The target is an ankyrin repeat domain-containing protein from Enterobacteriaceae.

Target sequence: DATVDGGPPPNVKDKVFHEPIIFQSLKAKNTETLEAMLDRGADDNSTNSLGKTLVFDALDNQAYDHVLLLLDRGADPSIKAKNGWSMSNALADALNGLERGSEQYEKLNEIKEKLIQKGGEWPPAPVK

Starting minibinder sequence: PITEEDVEEIIEEAKEIIAENPNDPEIREEVVEIVEELMEEVIDQYTDDPEDRAYYEQLVDQIVIKLRLIRPEEVGDVLDRAKILMFYIINN

Predicted structure:
């Protein structure tokens, strides 16, 4: 935008961890901040210092609406973190610990179905 | 005042406690509270600028959320993030 240069660029990195500041949007209760940053051209496949993409890190934060938004926006669910874990590994682990029929279980299944639609591996390969 | 050596000692002990008690939620919460208090005290001792304080508090909030929610195998990585933040604050 040639006429306005007021807000921080969405791909700027924090000075402590050198991670894109968009990762800070995941703590908000709703997705409005994340959506605004994506609308401004933020790279939704950026990774944090653990090698986790924004969509993966959203799952770690239990920010389930953020996960769904990112998948809808084309985030790649197959990118593995530095420790070899994928979103599919993390999602399977979370589902295994939940009571069937619970609100969280149903939400994670919604995420699973969308992850598969977007090319995520299911069931995940084991990590050693 | 809290030193880098103090921070490193506390973080390494936290890692050991979690590794020995990976599925105990009370122990997890106690460790999270100890680490949160340590980060807050480091901020209090080393940070006068309100803008810097607000910035560091945002990072503390994110670390605490992850410490509570991340799987036990990854807690050590998040504890290392807490250490990195505290070292940054002490040295800047």
């Amino acid at each position: 935008d040639a006429t306005v240069d007021g807000g921080p660029p969405p791909n700027v990195k924090d000075k402590v961890f050198h991670e894109p500041i968009i990762f800070q949007s995941l703590k908000a209760k709703n997705t409005e901040t994340l959506e605004a940053m994506l609308d401004r051209g933020a790279d939704d496949n950026s990774t944090n210092s653990l090698g986790k993409t924004l969509v993966f890190d959203a799952l770690d934060n239990q920010a389930y609406d953020h996960v769904l938004l990112l998948l809808d926006r084309g985030a790649d669910p197959s990118i593995k973190a530095k420790n070899g874990w994928s979103m599919s590994n993390a999602l399977a682990d979370a589902l295994n610990g939940l009571e069937r029929g619970s609100e969280q279980y149903e939400k994670l299944n919604e995420i699973k179905e969308k992850l598969i639609q977007k090319g995520g591996e299911w069931p995940p390969a084991p990590v050693k | 005042p809290i030193t880098e050596e103090d921070v490193e000692e506390i973080i390494e002990e936290a890692k050991e406690i979690i590794a020995e008690n990976p599925n105990d939620p009370e122990i997890r919460e106690e460790v999270v509270e100890i680490v949160e208090e340590l980060m807050e005290e480091v901020i209090d001792q080393y940070t006068d600028d309100p803008e810097d304080r607000a910035y560091y508090e945002q990072l503390v909030d994110q670390i605490v959320i992850k410490l509570r929610l991340i799987r036990p195998e990854e807690v050590g990585d998040v504890l290392d993030r807490a250490k990195i933040l505290m070292f940054y604050i002490i040295n800047n």

All structures and outcomes here reflect how a prediction model sees the interface, and none comes from an experiment.

The first candidate puts valine in place of Lys66 on helix 3 of the binder and serine in place of Tyr88 on helix 4. Predicted affinity falls sharply. Lys66 loses its salt bridge to target Asp57, and Ser88 only grazes target Val16, where tyrosine covers both Lys15 and Val16. The binder adopts a different pose, with Val66 against target Thr33 and Met37. Either loss could be responsible, and the starting design remains the baseline.

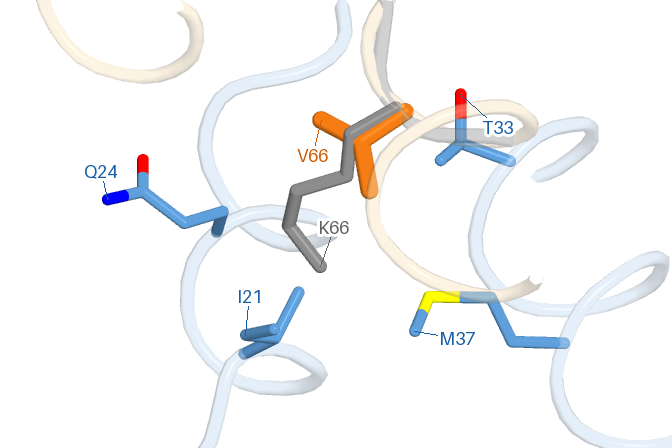
Valine (orange) in place of Lys66 (gray), with the old binder laid onto the new pose and target Ile21, Gln24, Thr33 and Met37 in blue. Only one of the repeated predictions is pictured each time, with dashes for its possible hydrogen bonds; the text goes by what most predictions agree on, which may be fewer bonds.

With glutamine in place of Glu74 and methionine in place of Arg81, both on helix 4, the design is a far poorer predicted binder. Gln74 still hydrogen-bonds to target Asn83 and Met81 still touches target Phe17, but the salt bridges to target Lys52 and Glu19 disappear, as does a hydrogen bond to Ser49. Removing two charge pairs at once is a plausible cause.

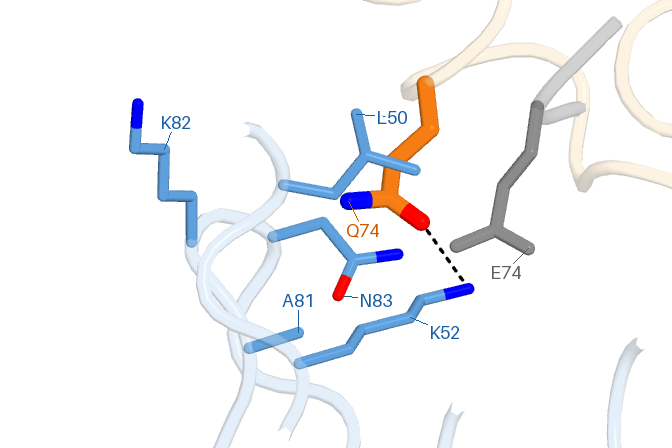
Glutamine in place of Glu74, near target Leu50, Lys52 and Asn83.

The next candidate has methionine in place of Ile70, in the loop between helices 3 and 4, tyrosine in place of Arg81 and arginine in place of Ile84. Predicted affinity rises. Met70 rests on target Asp60, as isoleucine does. Tyr81 lies against target Phe17, Glu19 and Leu50 and hydrogen-bonds to Glu19 and the Ser49 backbone. One turn along helix 4, Arg84 retains contact with target Phe17 and adds hydrogen bonds to its backbone and to Ser49. These target loops seem to suit side chains that combine a packing surface with a polar tip, although no single mutation can be credited. All three enter the baseline.

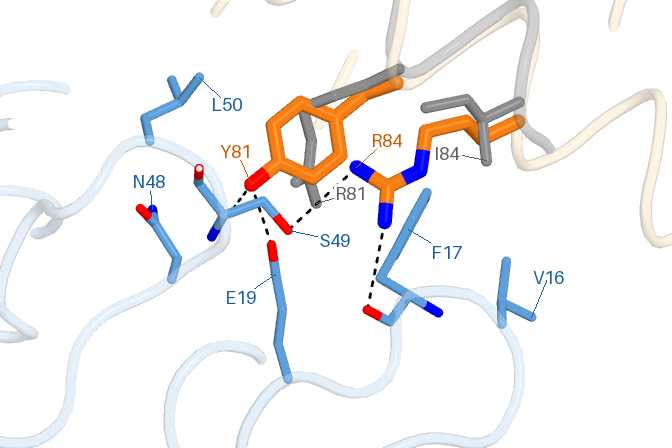
Tyrosine in place of Arg81 and arginine in place of Ile84, with target Phe17, Glu19, Ser49 and Leu50.

Asparagine in place of Gln58 and glutamate in place of Leu59, on helix 3, together with glutamate in place of Tyr81, make the design much less likely to bind, by the model. No reliable pose emerges, so only the old contacts offer clues. Glu59 would bring a charge to hydrophobic target Val16 and Phe17, and Glu81 would face the like charge of target Glu19.

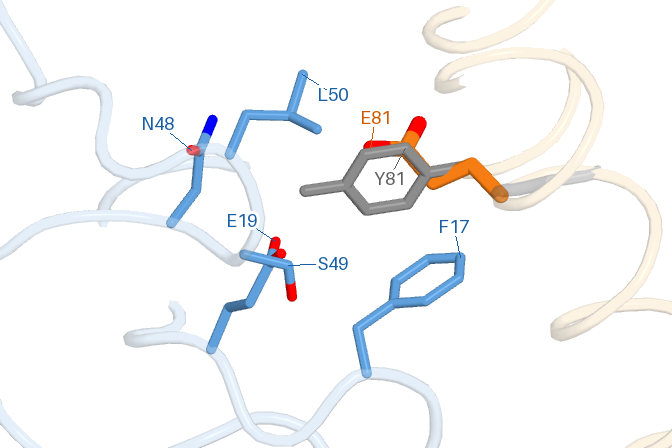
Glutamate in place of Tyr81, laid onto the baseline pose beside target Phe17, Glu19 and Leu50.

Proline in place of Gln58 and histidine in place of Tyr88 give a better predicted binder. Pro58 keeps the contact with target Lys27, while His88 stays on target Lys15 and Val16 and adds a hydrogen bond to the Lys15 backbone. Binder Tyr55 and Leu59 now reach target Lys27, and binder Gln62 bonds to the backbone of target Leu26. Proline often disrupts helices, but here it may adjust helix 3 usefully, though its effect cannot be separated from that of histidine. Despite the loss of a salt bridge to target Lys15 and of the bond from Tyr81 to target Ser49, both mutations are carried forward.

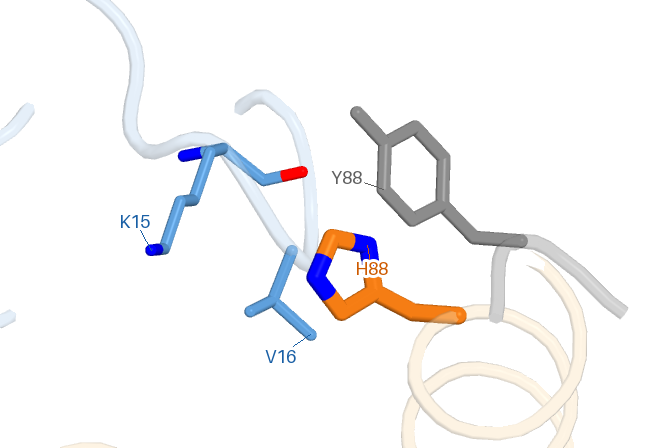
Histidine in place of Tyr88, beside target Lys15 and Val16.

When threonine in place of Leu59 and methionine in place of Lys66 are combined with glutamate in place of the loop residue Arg71, predicted affinity drops steeply. In the baseline, these positions supply packing against target Val16, Phe17 and Lys27, the salt bridge to Asp57 and contact with Trp85. The candidate docks differently, with Met66 among target residues including Ile21, Ile22 and Met37, and Glu71 by target Lys29. The new contacts apparently do not make up for the old.

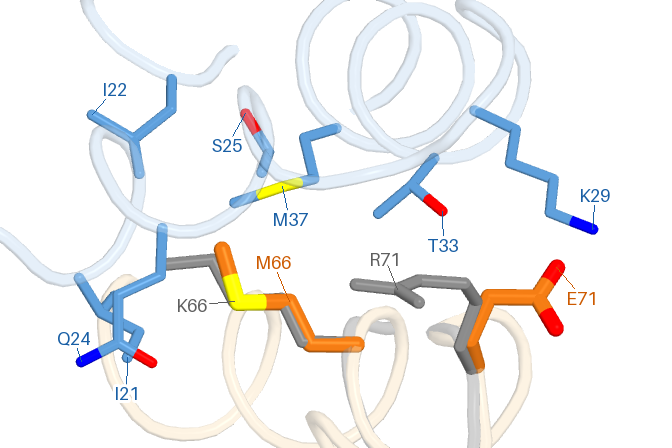
Methionine in place of Lys66 and glutamate in place of Arg71, with the old binder laid onto the new pose near target Ile21, Ile22, Lys29 and Met37.

Leucine in place of Arg71, on its own, yields a much poorer predicted binder. Leucine still touches target Trp85, but it cannot offer the cation–π attraction possible between arginine and an indole ring, which may explain the difference. Farther away, binder Tyr55, Leu59 and Gln62 lose their contacts with target Leu26 and Lys27.

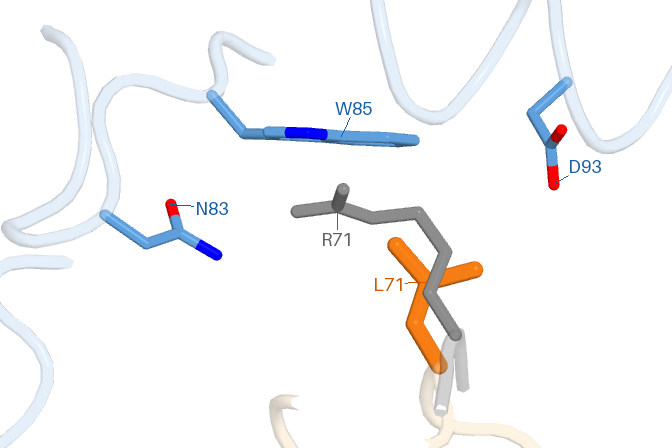
Leucine in place of Arg71, with target Asn83, Trp85 and Asp93.

A candidate with glutamate in place of Leu59 and phenylalanine in place of Arg71 is far less likely to bind, by the model, which cannot place it with confidence. Both candidates carrying Glu59 share this result, consistent with a penalty for burying a carboxylate against target Val16 and Phe17. The missing arginine beside target Trp85 may also contribute here.

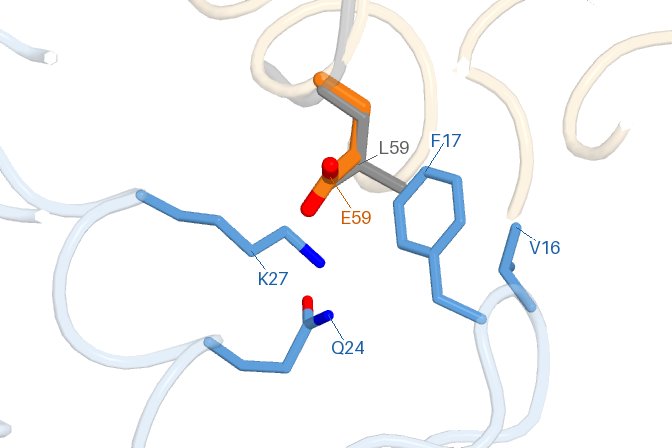
Glutamate in place of Leu59, laid onto the baseline pose near target Val16, Phe17 and Lys27.

Alanine in place of Leu85, on helix 4, leaves predicted affinity about the same. The shorter side chain gives up target Val16 but still meets Phe17, and binder Asp52 regains a salt bridge to target Lys15. The bulk of leucine appears dispensable at this position, but with no clear gain the baseline keeps Leu85.

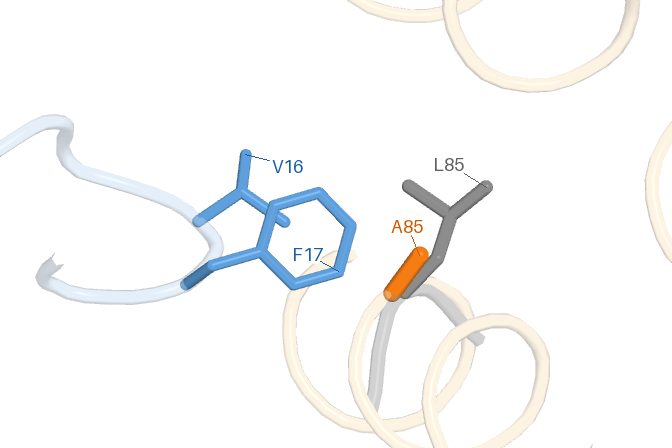
Alanine in place of Leu85, beside target Val16 and Phe17.

With glutamate in place of His88, predicted affinity falls a long way. An acid might seem a natural partner for target Lys15, yet no salt bridge forms. Glu88 touches only target Val16, losing both the packing and the backbone hydrogen bond at Lys15, and bonds to target Leu26, Lys27 and Ser49 vanish elsewhere. Since tyrosine and histidine both cover target Lys15 and Val16, a ring probably matters more here than an opposite charge.

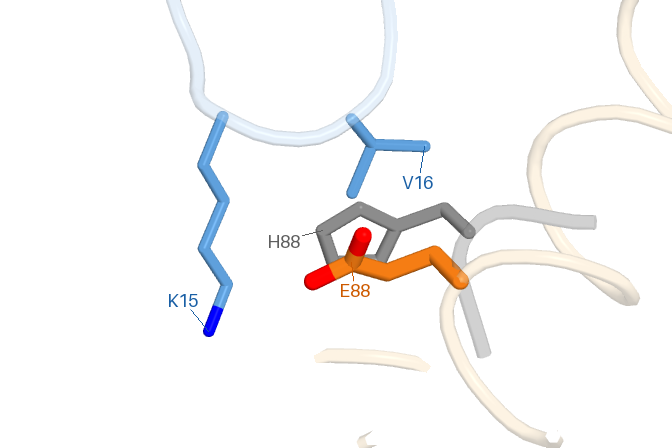
Glutamate in place of His88, beside target Lys15 and Val16.

Isoleucine in place of Arg71 makes a poorer predicted binder. Like leucine, it maintains contact with target Trp85, while the hydrogen bonds from helix 3 to target Leu26 and Lys27 are lost. The penalty is smaller than for leucine, but it again suggests that hydrophobic contact alone does not replace arginine.

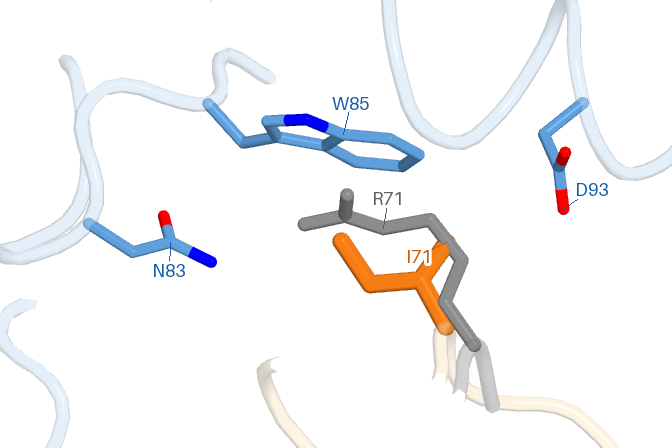
Isoleucine in place of Arg71, with target Asn83, Trp85 and Asp93.

Leucine in place of Gln62, on helix 3 of the binder, makes the design more likely to bind, by the model. Glutamine hydrogen-bonds to the backbone of target Leu26 and touches Asn61, whereas leucine nestles against target Leu26 and Lys27. Binder Lys66 picks up contact with target Asn61, and binder Leu85 slips off target Val16. Nonpolar packing at position 62 seems worth more than the hydrogen bond it replaces, and Leu62 joins the baseline.

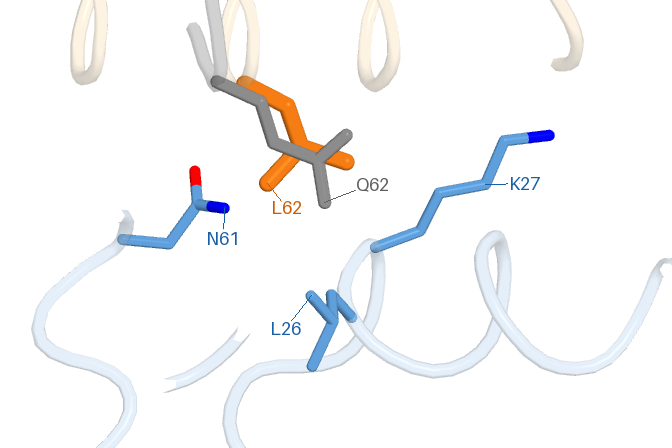
Leucine in place of binder Gln62, with target Leu26, Lys27 and Asn61.

Another candidate carries tryptophan in place of Asp52 and asparagine in place of Ile65, both on helix 3, plus methionine in place of Arg71. Its predicted affinity is far lower. Trp52 makes fuller contact with target Lys15, but Asn65 hardly reaches target Asn61, and Met71 leaves target Trp85 for Asp93. Binder Glu74 also ends up near the like charge of target Asp60. The single mutations at position 71 make the lost arginine a likely contributor, without excluding the other two changes.

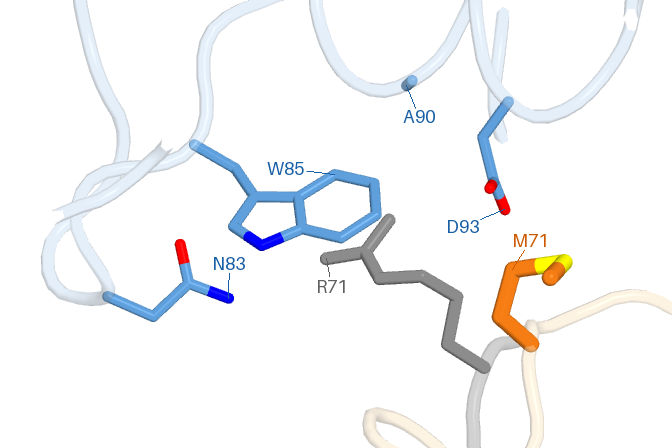
Methionine in place of Arg71, with target Trp85, Ala90 and Asp93.

Phenylalanine in place of Tyr55, on helix 3, and glutamine in place of Tyr81 produce a much poorer predicted binder. Lacking the hydroxyl, Phe55 makes no hydrogen bond to target Gln24, and it also loses target Val16 and Lys27, retaining only Lys15. Gln81 touches target Phe17 and bonds to Ser49 but no longer engages Glu19 or Leu50. Each tyrosine appears to provide both packing and hydrogen bonding, though their shares of the loss are unresolved.

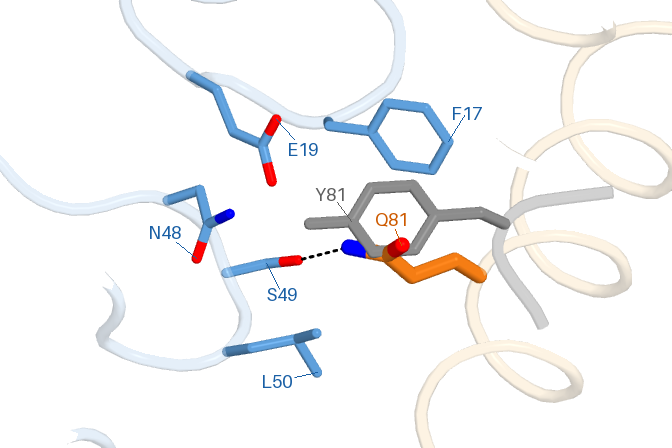
Glutamine in place of Tyr81, with target Phe17, Glu19, Ser49 and Leu50.

Given glutamate in place of Leu62 and phenylalanine in place of Tyr81, the model finds binding much less likely and settles on no dependable pose. Judging from the baseline, glutamate would put a charge against nonpolar target Leu26, and phenylalanine would forfeit the hydrogen bond to target Glu19. Either or both could matter.

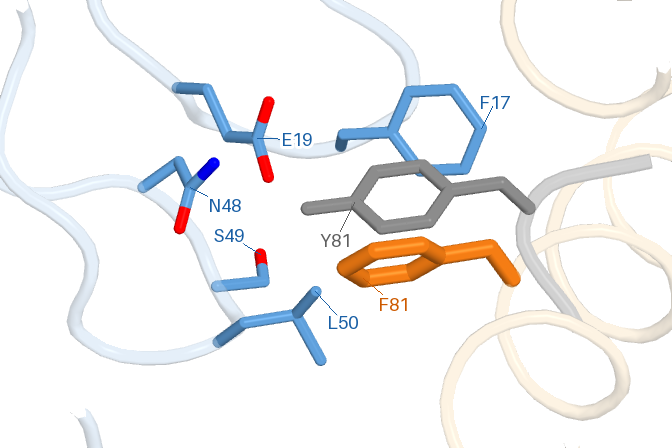
Phenylalanine in place of Tyr81, with target Phe17, Glu19, Ser49 and Leu50.

Tryptophan in place of Leu62 lowers predicted affinity greatly. The indole touches target Leu26, Lys27 and Asn61, and new polar contacts appear, including a salt bridge from binder Arg71 to target Asp60. However, binder Tyr55, Pro58 and Leu59 all let go of target Lys27. The large ring may crowd this site, gaining contacts at the expense of its neighbours.

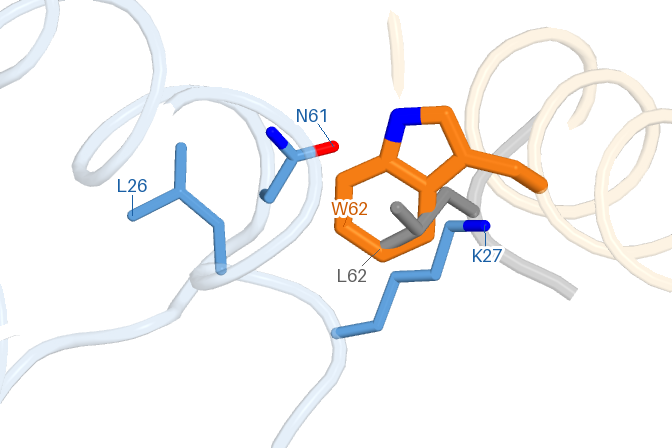
Tryptophan in place of Leu62, with target Leu26, Lys27 and Asn61.

With glutamine in place of Tyr55 and phenylalanine in place of Arg84, the candidate is a far poorer predicted binder. Gln55 merely brushes target Lys15 and reproduces neither of the tyrosine's hydrogen bonds. Phe84 lies on target Val16 and Phe17 but cannot bond to the Phe17 backbone or Ser49 as arginine does. These losses presumably outweigh gains such as a salt bridge from binder Asp61 to target Lys27, and the baseline stands.

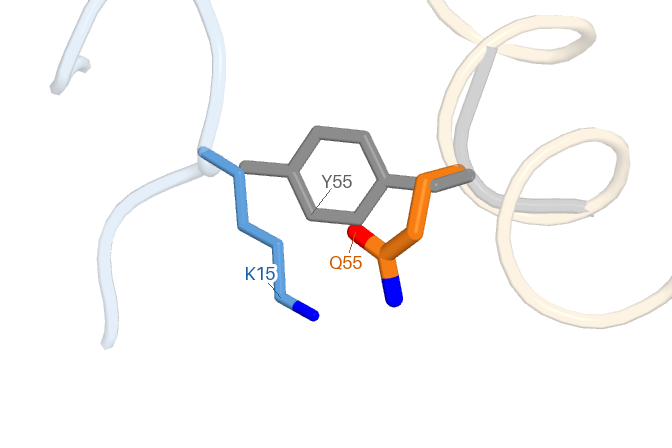
Glutamine in place of Tyr55, with the old binder laid onto the new pose beside target Lys15.

The best design overall carries Pro58, Leu62, Met70, Tyr81, Arg84 and His88. It is a far better predicted binder than the starting design, and its interface is modelled with confidence.

Final sequence: PITEEDVEEIIEEAKEIIAENPNDPEIREEVVEIVEELMEEVIDQYTDDPEDRAYYEPLVDLIVIKLRLMRPEEVGDVLDYAKRLMFHIINN

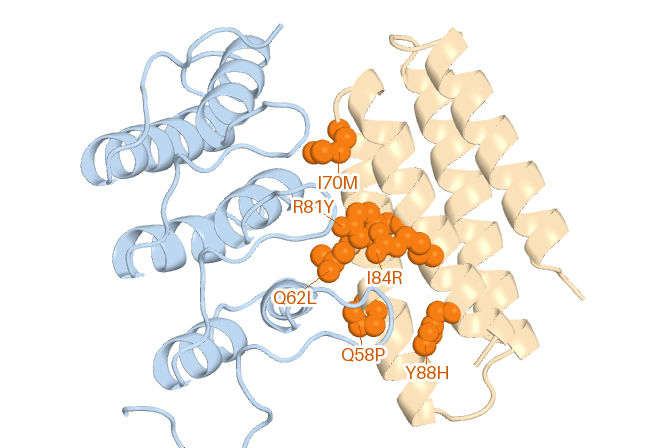
The whole final complex, with the target pale blue, the binder pale orange and the side chains that differ from the start as orange spheres.

The predictions favor a binder that covers target Lys15, Val16 and Phe17 from two helices, using nonpolar Leu59 and side chains able both to pack and to hydrogen-bond. Among these, Tyr55 also reaches target Gln24, Tyr81 reaches target Glu19, and Arg84 reaches target Ser49, while a ring such as histidine suits position 88. Position 85 tolerates alanine. Against target Leu26 and Lys27, position 62 does best with medium-sized, nonpolar leucine, which leaves Tyr55, Pro58 and Leu59 in contact with target Lys27. At the other end of the interface, the favored designs keep Lys66 paired with target Asp57, Glu74 with target Lys52, and Arg71 on target Trp85.

Single mutations argue against aliphatic replacements for Arg71, tryptophan at position 62 and glutamate at position 88. Combined mutations argue, less directly, against glutamate at positions 59, 62 and 81, removal of the salt bridges at 66 and 74, and loss of the tyrosines at 55 and 81.